Minibinder changes against a YlbF family regulator

The target was a YlbF family regulator from Eubacteriales.

Target sequence: MGTEEKDKGTFSELTEILDKTKDLTVLLKETESYRNYCQSLEKLKARPELYKELNGFRRKNLELQVQDDAADYDDKTEELQKQYKNILMESVVMDFLSSEQAVCRMLREVYDVLYGAIDLDISYMEEE

Starting binder: EEERRRRLVLFLILLLQTMARERGSERLREEAEIFERGFFAAVRRGTVNYDFFFRLFLAIASQ

The predicted pose of the binder on its target:
């Protein structure tokens, strides 16, 4: 509740929701998945040139994923992976990417519950 | 499963748009636009990497 002096209707409701969410974050940080991610990230950063090269790969991959270029996508993705093959095969990199995926999967499951419960109407965002 | 994952990403687009408006952040607005346009580009290609877009969302939202 912090140092707030008085409740207001909608503010009081949100404060309780955020308190419960803080409890959730404590649980998330206590998971083995999160500890593995933190540990693997630390090991990766202890190799700063490798970390820099992996970030370069990930930035280029981001650019490919968000471009509207249907003709070359599969070929360009494969070529990018070949260019970075040596660093992508390093155990430090493989462990980091695997642990990041595990944390993101855990978070996706949390978001699935939230979205499923609230059921906002997003029909206008879907294409035929 | 595919439909559920797609609907989650559409929800995330809405969430990013809301965050950008509430914060008045030009950076977040630009990132939200890239996220949305990137997702629909992937849909048009017929190959959507849903795990990638969720990771991208987390990176944008954690700013």
């Amino acid at each position: 509740m912090g140092t707030e002096e008085k409740d207001k209707g909608t503010f009081s409701e949100l404060t309780e929701i955020l308190d419960k969410t803080k409890d959730l974050t404590v649980l998330l940080k206590e998971t083995e998945s999160y500890r593995n991610y933190c540990q693997s990230l630390e090991k990766l950063k202890a190799r700063p040139e490798l970390y820099k090269e992996l970030n370069g790969f990930r930035r280029k991959n981001l650019e490919l994923q968000v471009q509207d270029d249907a003709a070359d996508y599969d070929d360009k993705t494969e070529e990018l992976q070949k260019q970075y093959k040596n660093i992508l095969m390093e155990s430090v990199v493989m462990d980091f990417l695997s642990s990041e995926q595990a944390v993101c999967r855990m978070l996706r499951e949390v978001y699935d519950v939230l979205y499923g419960a609230i059921d906002l109407d997003i029909s206008y965002m879907e294409e035929e | 499963e595919e439909e559920r994952r797609r609907r989650l990403v559409l929800f995330l687009i809405l969430l990013l748009q809301t965050m950008a408006r509430e914060r008045g952040s030009e950076r977040l607005r630009e990132e939200a636009e890239i996220f949305e346009r990137g997702f629909f580009a992937a849909v048009r290609r017929g190959t959507v990497n849903y795990d990638f877009f969720f990771r991208l969302f987390l990176a944008i939202a954690s700013q």

All structures here were computed, so every effect on binding is a prediction rather than a measurement.

Mutant 1. In our computational screen, tyrosine in place of Leu8 with glutamate in place of Leu56 was predicted to weaken binding relative to the starting binder, our first reference. Leu8, in helix 1, had rested against the target's Arg108 and Tyr111, and Leu56, in helix 3, against its Leu62. The mutant could not be placed reliably, though a charge beside that leucine may have been costly.

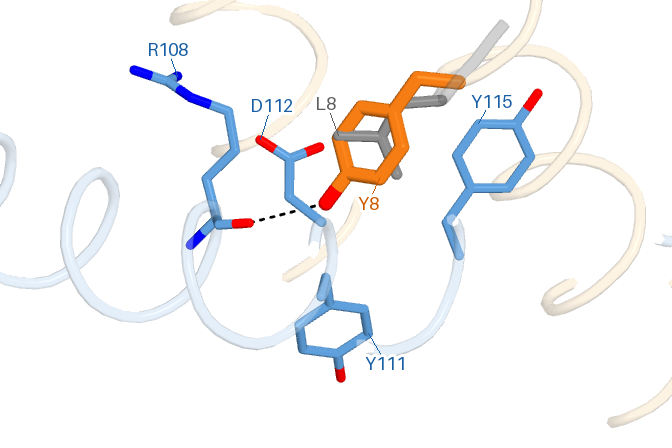
Tyrosine in place of Leu8 near Arg108, Tyr111, Asp112 and Tyr115, with the old side chain gray, the new one orange and target residues blue. Here and below, any dashes link polar atoms that lie close in one sampled model; the text follows the consensus of the predictions, so the two can differ.

Mutant 2. The variant with tyrosine in place of Gly38 and alanine in place of Phe54 probably bound less strongly in the models. Its position was uncertain. Phe54 had covered the target's Cys104, Leu107, Arg108 and Tyr111, a patch alanine is too small to fill. Gly38, in helix 2, had grazed the target's Gln65 and Val66, where a ring may have lacked room.

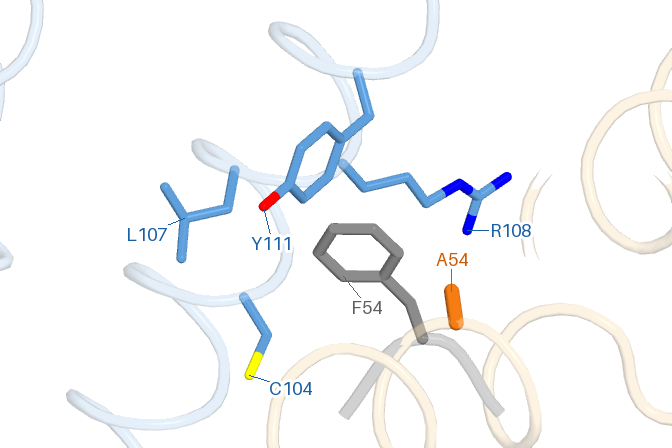
Alanine in place of Phe54, with the target's Cys104, Leu107, Arg108 and Tyr111.

Mutant 3. Lysine in place of Arg7 and glutamate in place of Ala41 were predicted to leave the binder holding the target less tightly. Arg7 had lain against the target's Tyr115 and Ile122 and formed a salt bridge with Glu126. No dependable complex emerged, but lysine lacks arginine's flat end, and Glu41 may have been repelled by the target's nearby Asp68.

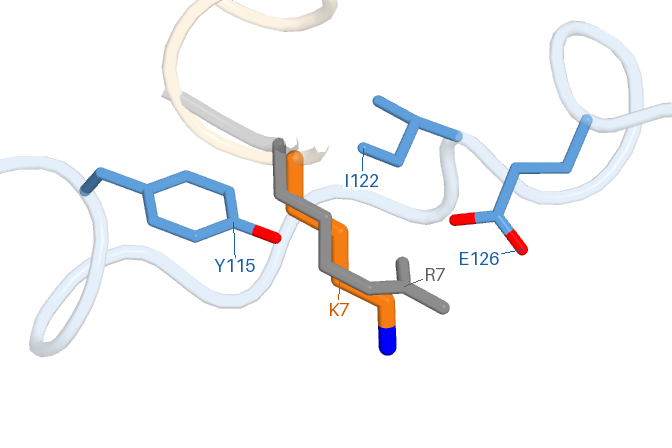
Lysine in place of Arg7, with the target's Tyr115, Ile122 and Glu126.

Mutant 4. Histidine in place of Arg4 with glutamine in place of Arg6 was predicted to leave binding about unchanged. Position 4 traded a faint contact with the target's Asp112 for packing against Tyr115, while position 6 lost its salt bridge to the target's Glu126. That bridge was either dispensable or offset by the histidine. The reference stayed.

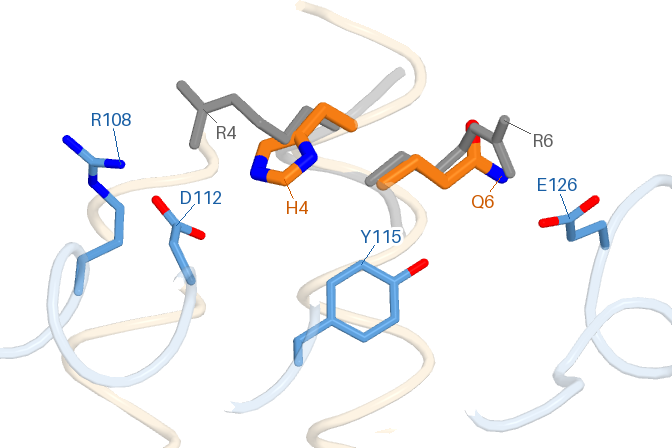
Histidine in place of Arg4 and glutamine in place of Arg6, with the target's Arg108, Asp112, Tyr115 and Glu126.

Mutant 5. The variant with tryptophan in place of Ile13 and leucine in place of Phe52 was expected to bind less strongly. Ile13 had met the target's Met125, and Phe52 its Leu62 and Gln65. With no trustworthy placement of the mutant, crowding at position 13 and loss of the ring at 52 both remained possible causes.

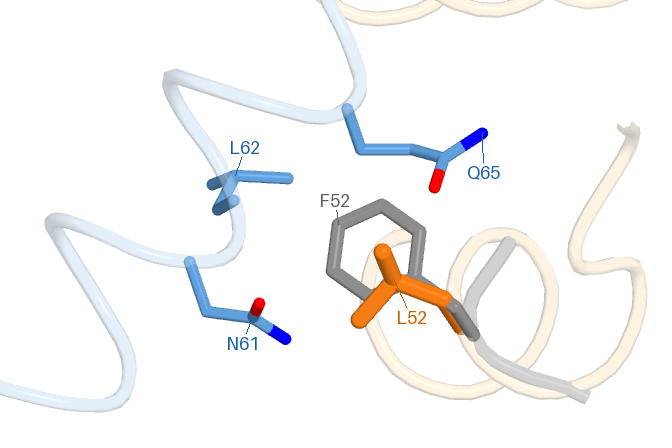
Leucine in place of Phe52, with the target's Asn61, Leu62 and Gln65.

Mutant 6. Arginine in place of Leu14 and tryptophan in place of Phe54 probably left the modeled binding about as tight. Trp54 kept the phenylalanine's partners and added a hydrogen bond to the target's Cys104 backbone, and Arg14 met its Met125 more closely than leucine had. However, the binder's Arg7 and Leu10 lost some packing, perhaps cancelling these gains. Neither change was kept.

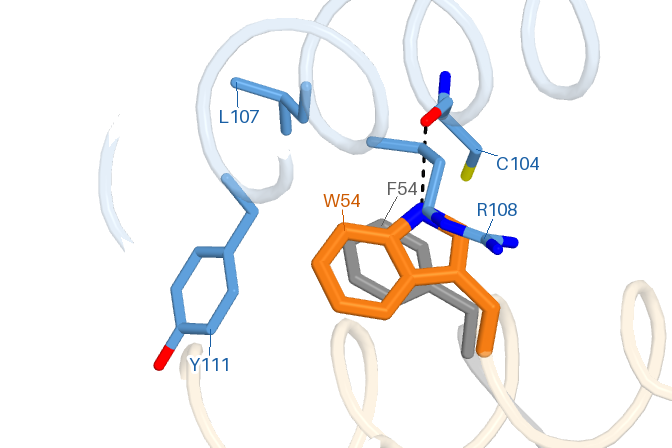
Tryptophan in place of Phe54, with the target's Cys104, Leu107, Arg108 and Tyr111.

Mutant 7. In our screen, arginine in place of Phe40 with tyrosine in place of Leu56 was predicted to strengthen binding. Phe40, in helix 2, had only brushed the target's Met125, whereas arginine hydrogen-bonded to that residue's backbone and paired with Glu127. Tyr56 kept the contact with the target's Leu62 and reached Val66 too. Both complementary charge and wider nonpolar coverage may have helped, and this mutant became the reference.

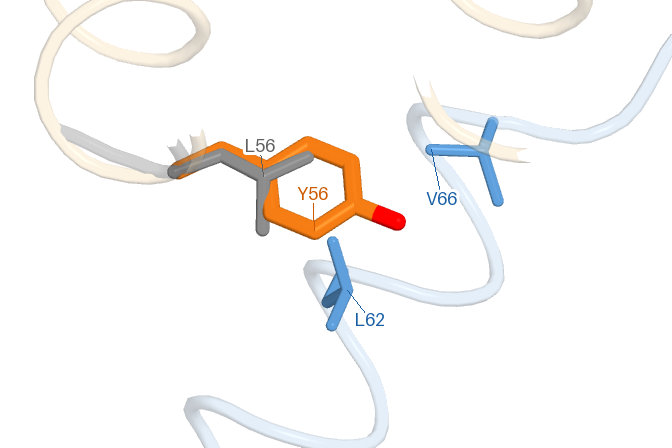
Tyrosine in place of Leu56, with the target's Leu62 and Val66.

Mutant 8. The variant with valine in place of Leu12 and tryptophan in place of Phe53 was predicted to bind more strongly. Val12 drew back from the target's Tyr111, but Trp53 spread over its Gln65 and Val66, where phenylalanine had only skimmed Gln65. The binder's loop residue Thr47 also reached the target's Tyr73, although contacts with Ile122 and the Gln65 backbone lapsed. The larger ring plausibly helped, but was not tested alone. Both changes entered the reference.

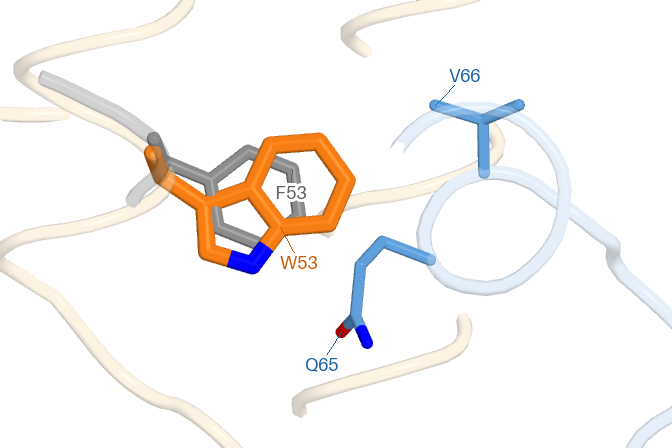
Tryptophan in place of Phe53, with the target's Gln65 and Val66.

Mutant 9. Methionine in place of Phe52 and aspartate in place of Arg55 were expected to leave the binder attached far less tightly. Met52 no longer reached the target's Leu62. Asp55 paired with the target's Arg108 but gave up arginine's salt bridge to Glu100 and hydrogen bond to Gln101. The binder's Asp51 also lost its bonds to the target's Gln101 and Arg105, suggesting that a local polar network had been disrupted.

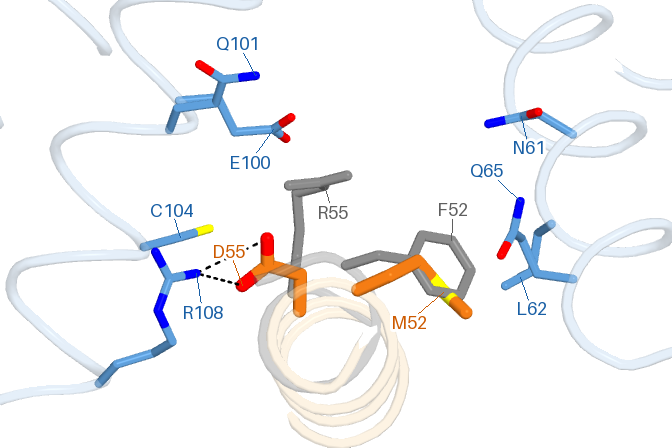
Aspartate in place of Arg55 and methionine in place of Phe52, with target residues including Leu62, Gln65, Glu100, Gln101 and Arg108.

Mutant 10. Isoleucine in place of both Arg7 and Asp51, with alanine in place of Arg37, was predicted to weaken binding. Both isoleucines still touched the target, but position 7 lost its salt bridge to Glu126, and position 51 its bridges to Arg105 and Arg108 and its hydrogen bond to Gln101. Nonpolar contact apparently did not replace charge pairing. Position 37 made no lasting contact in either form.

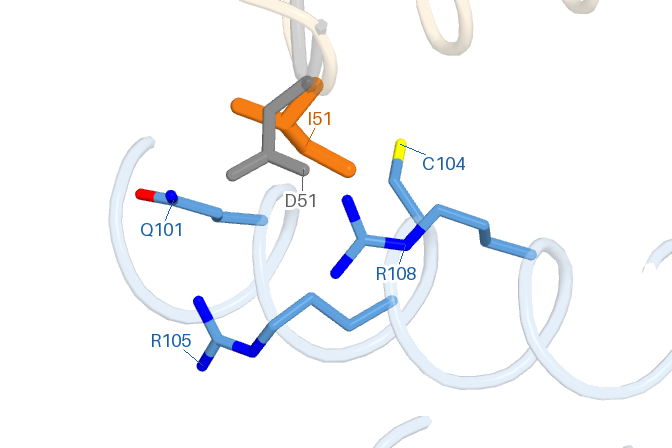
Isoleucine in place of Asp51, with the target's Gln101, Cys104, Arg105 and Arg108.

Mutant 11. The variant with isoleucine in place of Leu10 and glycine in place of Phe52 probably bound less strongly in the models. Ile10 stayed on the target's Met125 and exchanged Glu126 for Ile122. Gly52 left the target's Leu62 and hardly reached Gln65. Removing the ring seemed the likelier cause, especially as glycine also tends to destabilize helices.

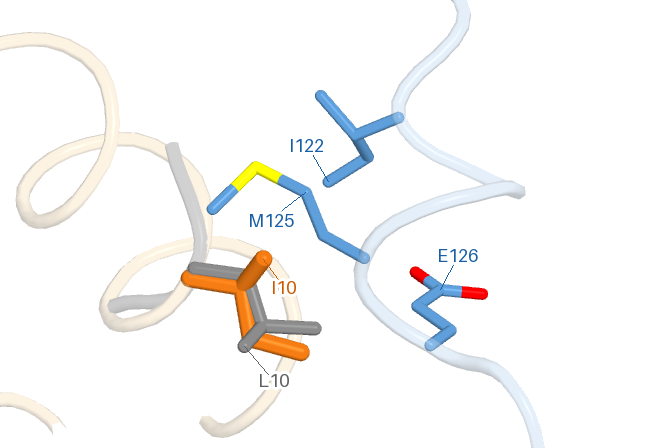
Isoleucine in place of Leu10, with the target's Ile122, Met125 and Glu126.

Mutant 12. Lysine in place of Ala41 and phenylalanine in place of Leu58 were predicted to leave the binder gripping far less tightly. Lys41 lay against the target's Asp68, as alanine had, without forming a salt bridge, and the binder's Arg44 lost its own bridge there. Phe58 kept the target's Leu107 but lost Cys104. Since the binder's Thr47 and Trp53 also shed contacts, the added bulk may have shifted the fit.

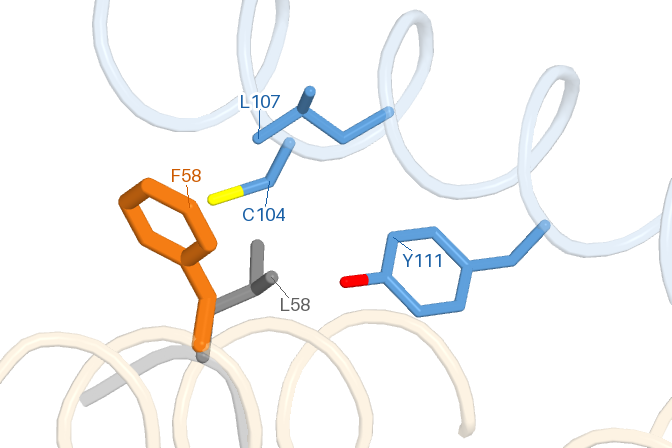
Phenylalanine in place of Leu58, with the target's Cys104, Leu107 and Tyr111.

Mutant 13. In our screen, aspartate in place of Arg45 with leucine in place of Arg55 was predicted to weaken binding greatly. Asp45 still touched the target's Ala70 but lost Tyr73 and a hydrogen bond to the Gln67 backbone. Its charge near the target's Asp68 may explain why the binder's Arg44 let go there. Leu55 preserved packing against the target's Glu100 and Cys104, but not the polar bonds to Glu100 and Gln101.

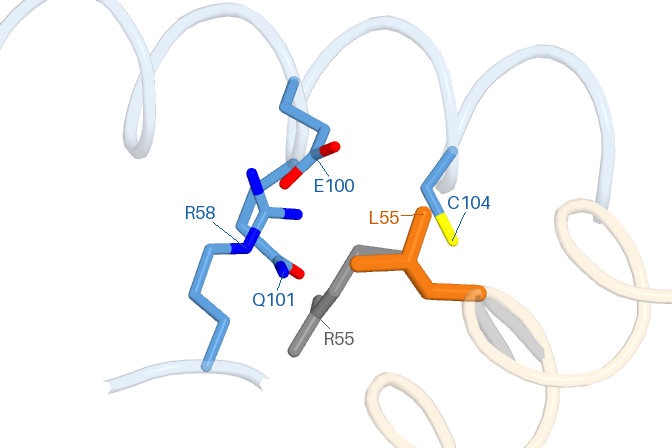
Leucine in place of Arg55, with the target's Arg58, Glu100, Gln101 and Cys104.

Mutant 14. The variant with alanine in place of Phe11 and glutamine in place of Phe54 was expected to bind far less strongly. Phe11 had sat against the target's Tyr115 and Leu120, and Phe54 against its Leu107, Arg108 and Tyr111. No credible pose was found, perhaps because small or polar side chains left these largely hydrophobic surfaces poorly covered.

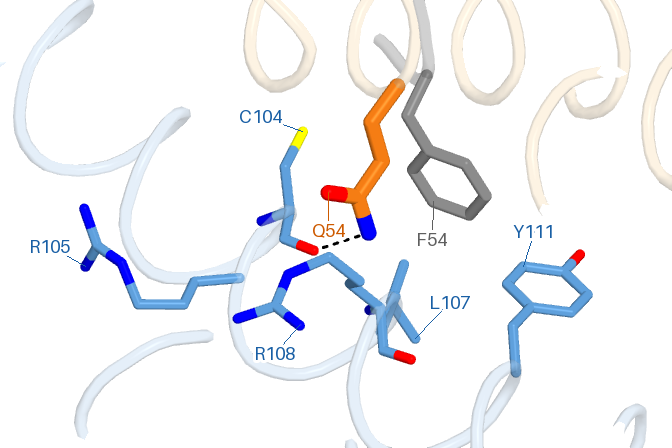
Glutamine in place of Phe54, with the target's Cys104, Arg105, Leu107, Arg108 and Tyr111.

Mutant 15. Proline in place of Glu3 and methionine in place of Val12 probably left the modeled binding less tight. Pro3 removed a like-charge approach to the target's Glu126, and Met12 restored packing against its Tyr111. These apparently favorable contacts did not explain the result, though proline may have disturbed the start of helix 1.

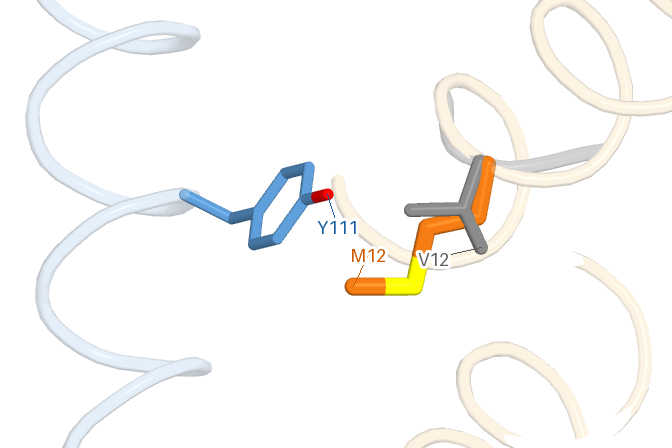
Methionine in place of Val12, with the target's Tyr111.

Mutant 16. Histidine in place of Arg40 with glutamate in place of Asp51 was predicted to weaken binding. His40 touched the target's Glu127 but lost the hydrogen bond to the Met125 backbone. Glu51 kept its bonds to the target's Gln101 and Arg105 but not the salt bridge to Arg108, hinting that length mattered here as well as charge.

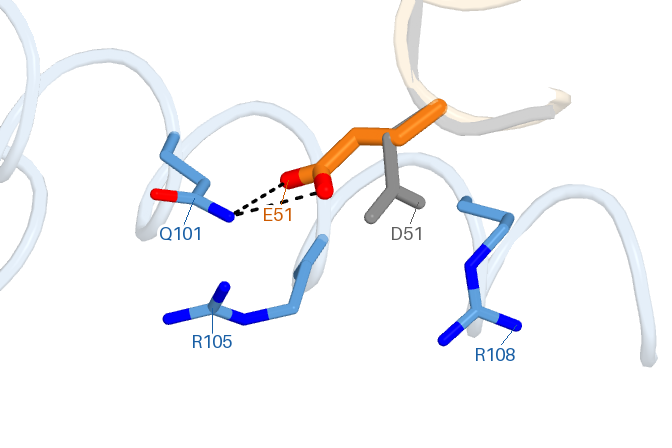
Glutamate in place of Asp51, with the target's Gln101, Arg105 and Arg108.

Mutant 17. The variant with tyrosine in place of both Asp51 and Phe54, and phenylalanine in place of Tyr56, was predicted to bind far less strongly. Its placement was unreliable. Tyr51 could not have kept aspartate's salt bridges to the target's Arg105 and Arg108. The hydroxyl added near the target's Leu107 and the one removed near its Leu62 and Val66 could not be judged separately.

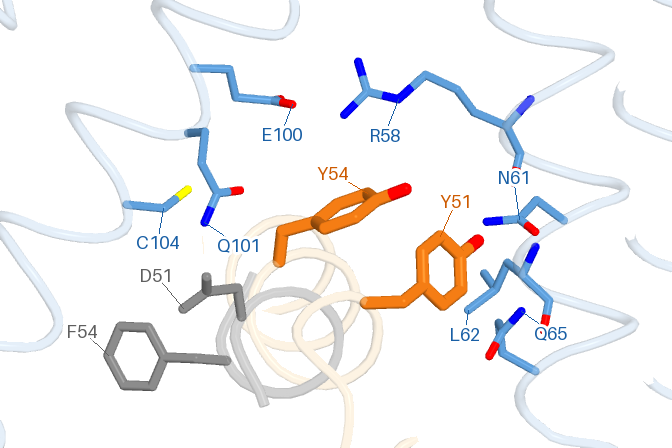
Tyrosine in place of Phe54 and Asp51, laid onto the reference pose, with target residues including Leu62, Gln65, Glu100, Gln101 and Cys104.

Mutant 18. Lysine in place of Met19, isoleucine in place of Tyr50 and alanine in place of Ser62 were expected to leave the binder holding on more tightly. Ile50, in helix 3, settled against the target's Arg108, where tyrosine had made no lasting contact. Lys19 and Ala62, like their predecessors, stayed clear of the target, so any effect was presumably indirect. The binder's Leu8 and Leu15 gained the target's Tyr115 and Tyr111 respectively, and Arg45 regained the Gln65 backbone, while Arg6 lost Glu126. All three changes were kept.

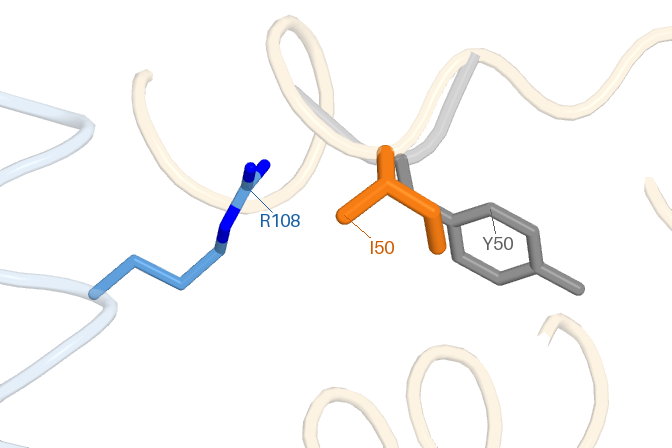
Isoleucine in place of Tyr50, with the target's Arg108.

Mutant 18 was the best design overall, with a confidently modeled interface and far stronger predicted binding than the starting binder. It carried Val12, Lys19, Arg40, Ile50, Trp53, Tyr56 and Ala62.

Final binder: EEERRRRLVLFVILLLQTKARERGSERLREEAEIFERGFRAAVRRGTVNIDFWFRYFLAIAAQ

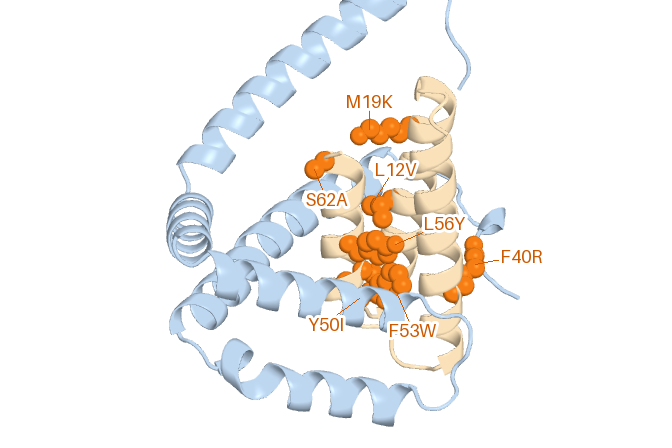
The final complex, with the target pale blue, the binder pale orange and side chains that differ from the start as orange spheres.

Changes always came in groups, so preferences at single positions were inferences. The predictions favored hydrophobic cover on two target surfaces. The one running from Cys104 through Tyr111 to Leu120 took the binder's Leu8, Phe11, Ile50, Phe57, Leu58 and a phenylalanine or tryptophan at 54. The one formed by Leu62, Gln65 and Val66 suited the binder's aromatic Phe52, Trp53 and Tyr56.

Around these, the predictions favored binder arginines at 7 and 40 for the target's Glu126, Met125 backbone and Glu127, at 44 and 45 for the region around its Asp68, and at 55 for its Glu100. Aspartate at 51 suited the target's Arg105 and Arg108. The models argued against giving up these charge pairs, even for similar side chains, and against removing the rings at 11, 52 or 54, adding bulk at 41 or 58, or placing an acid at 45, 55 or 56.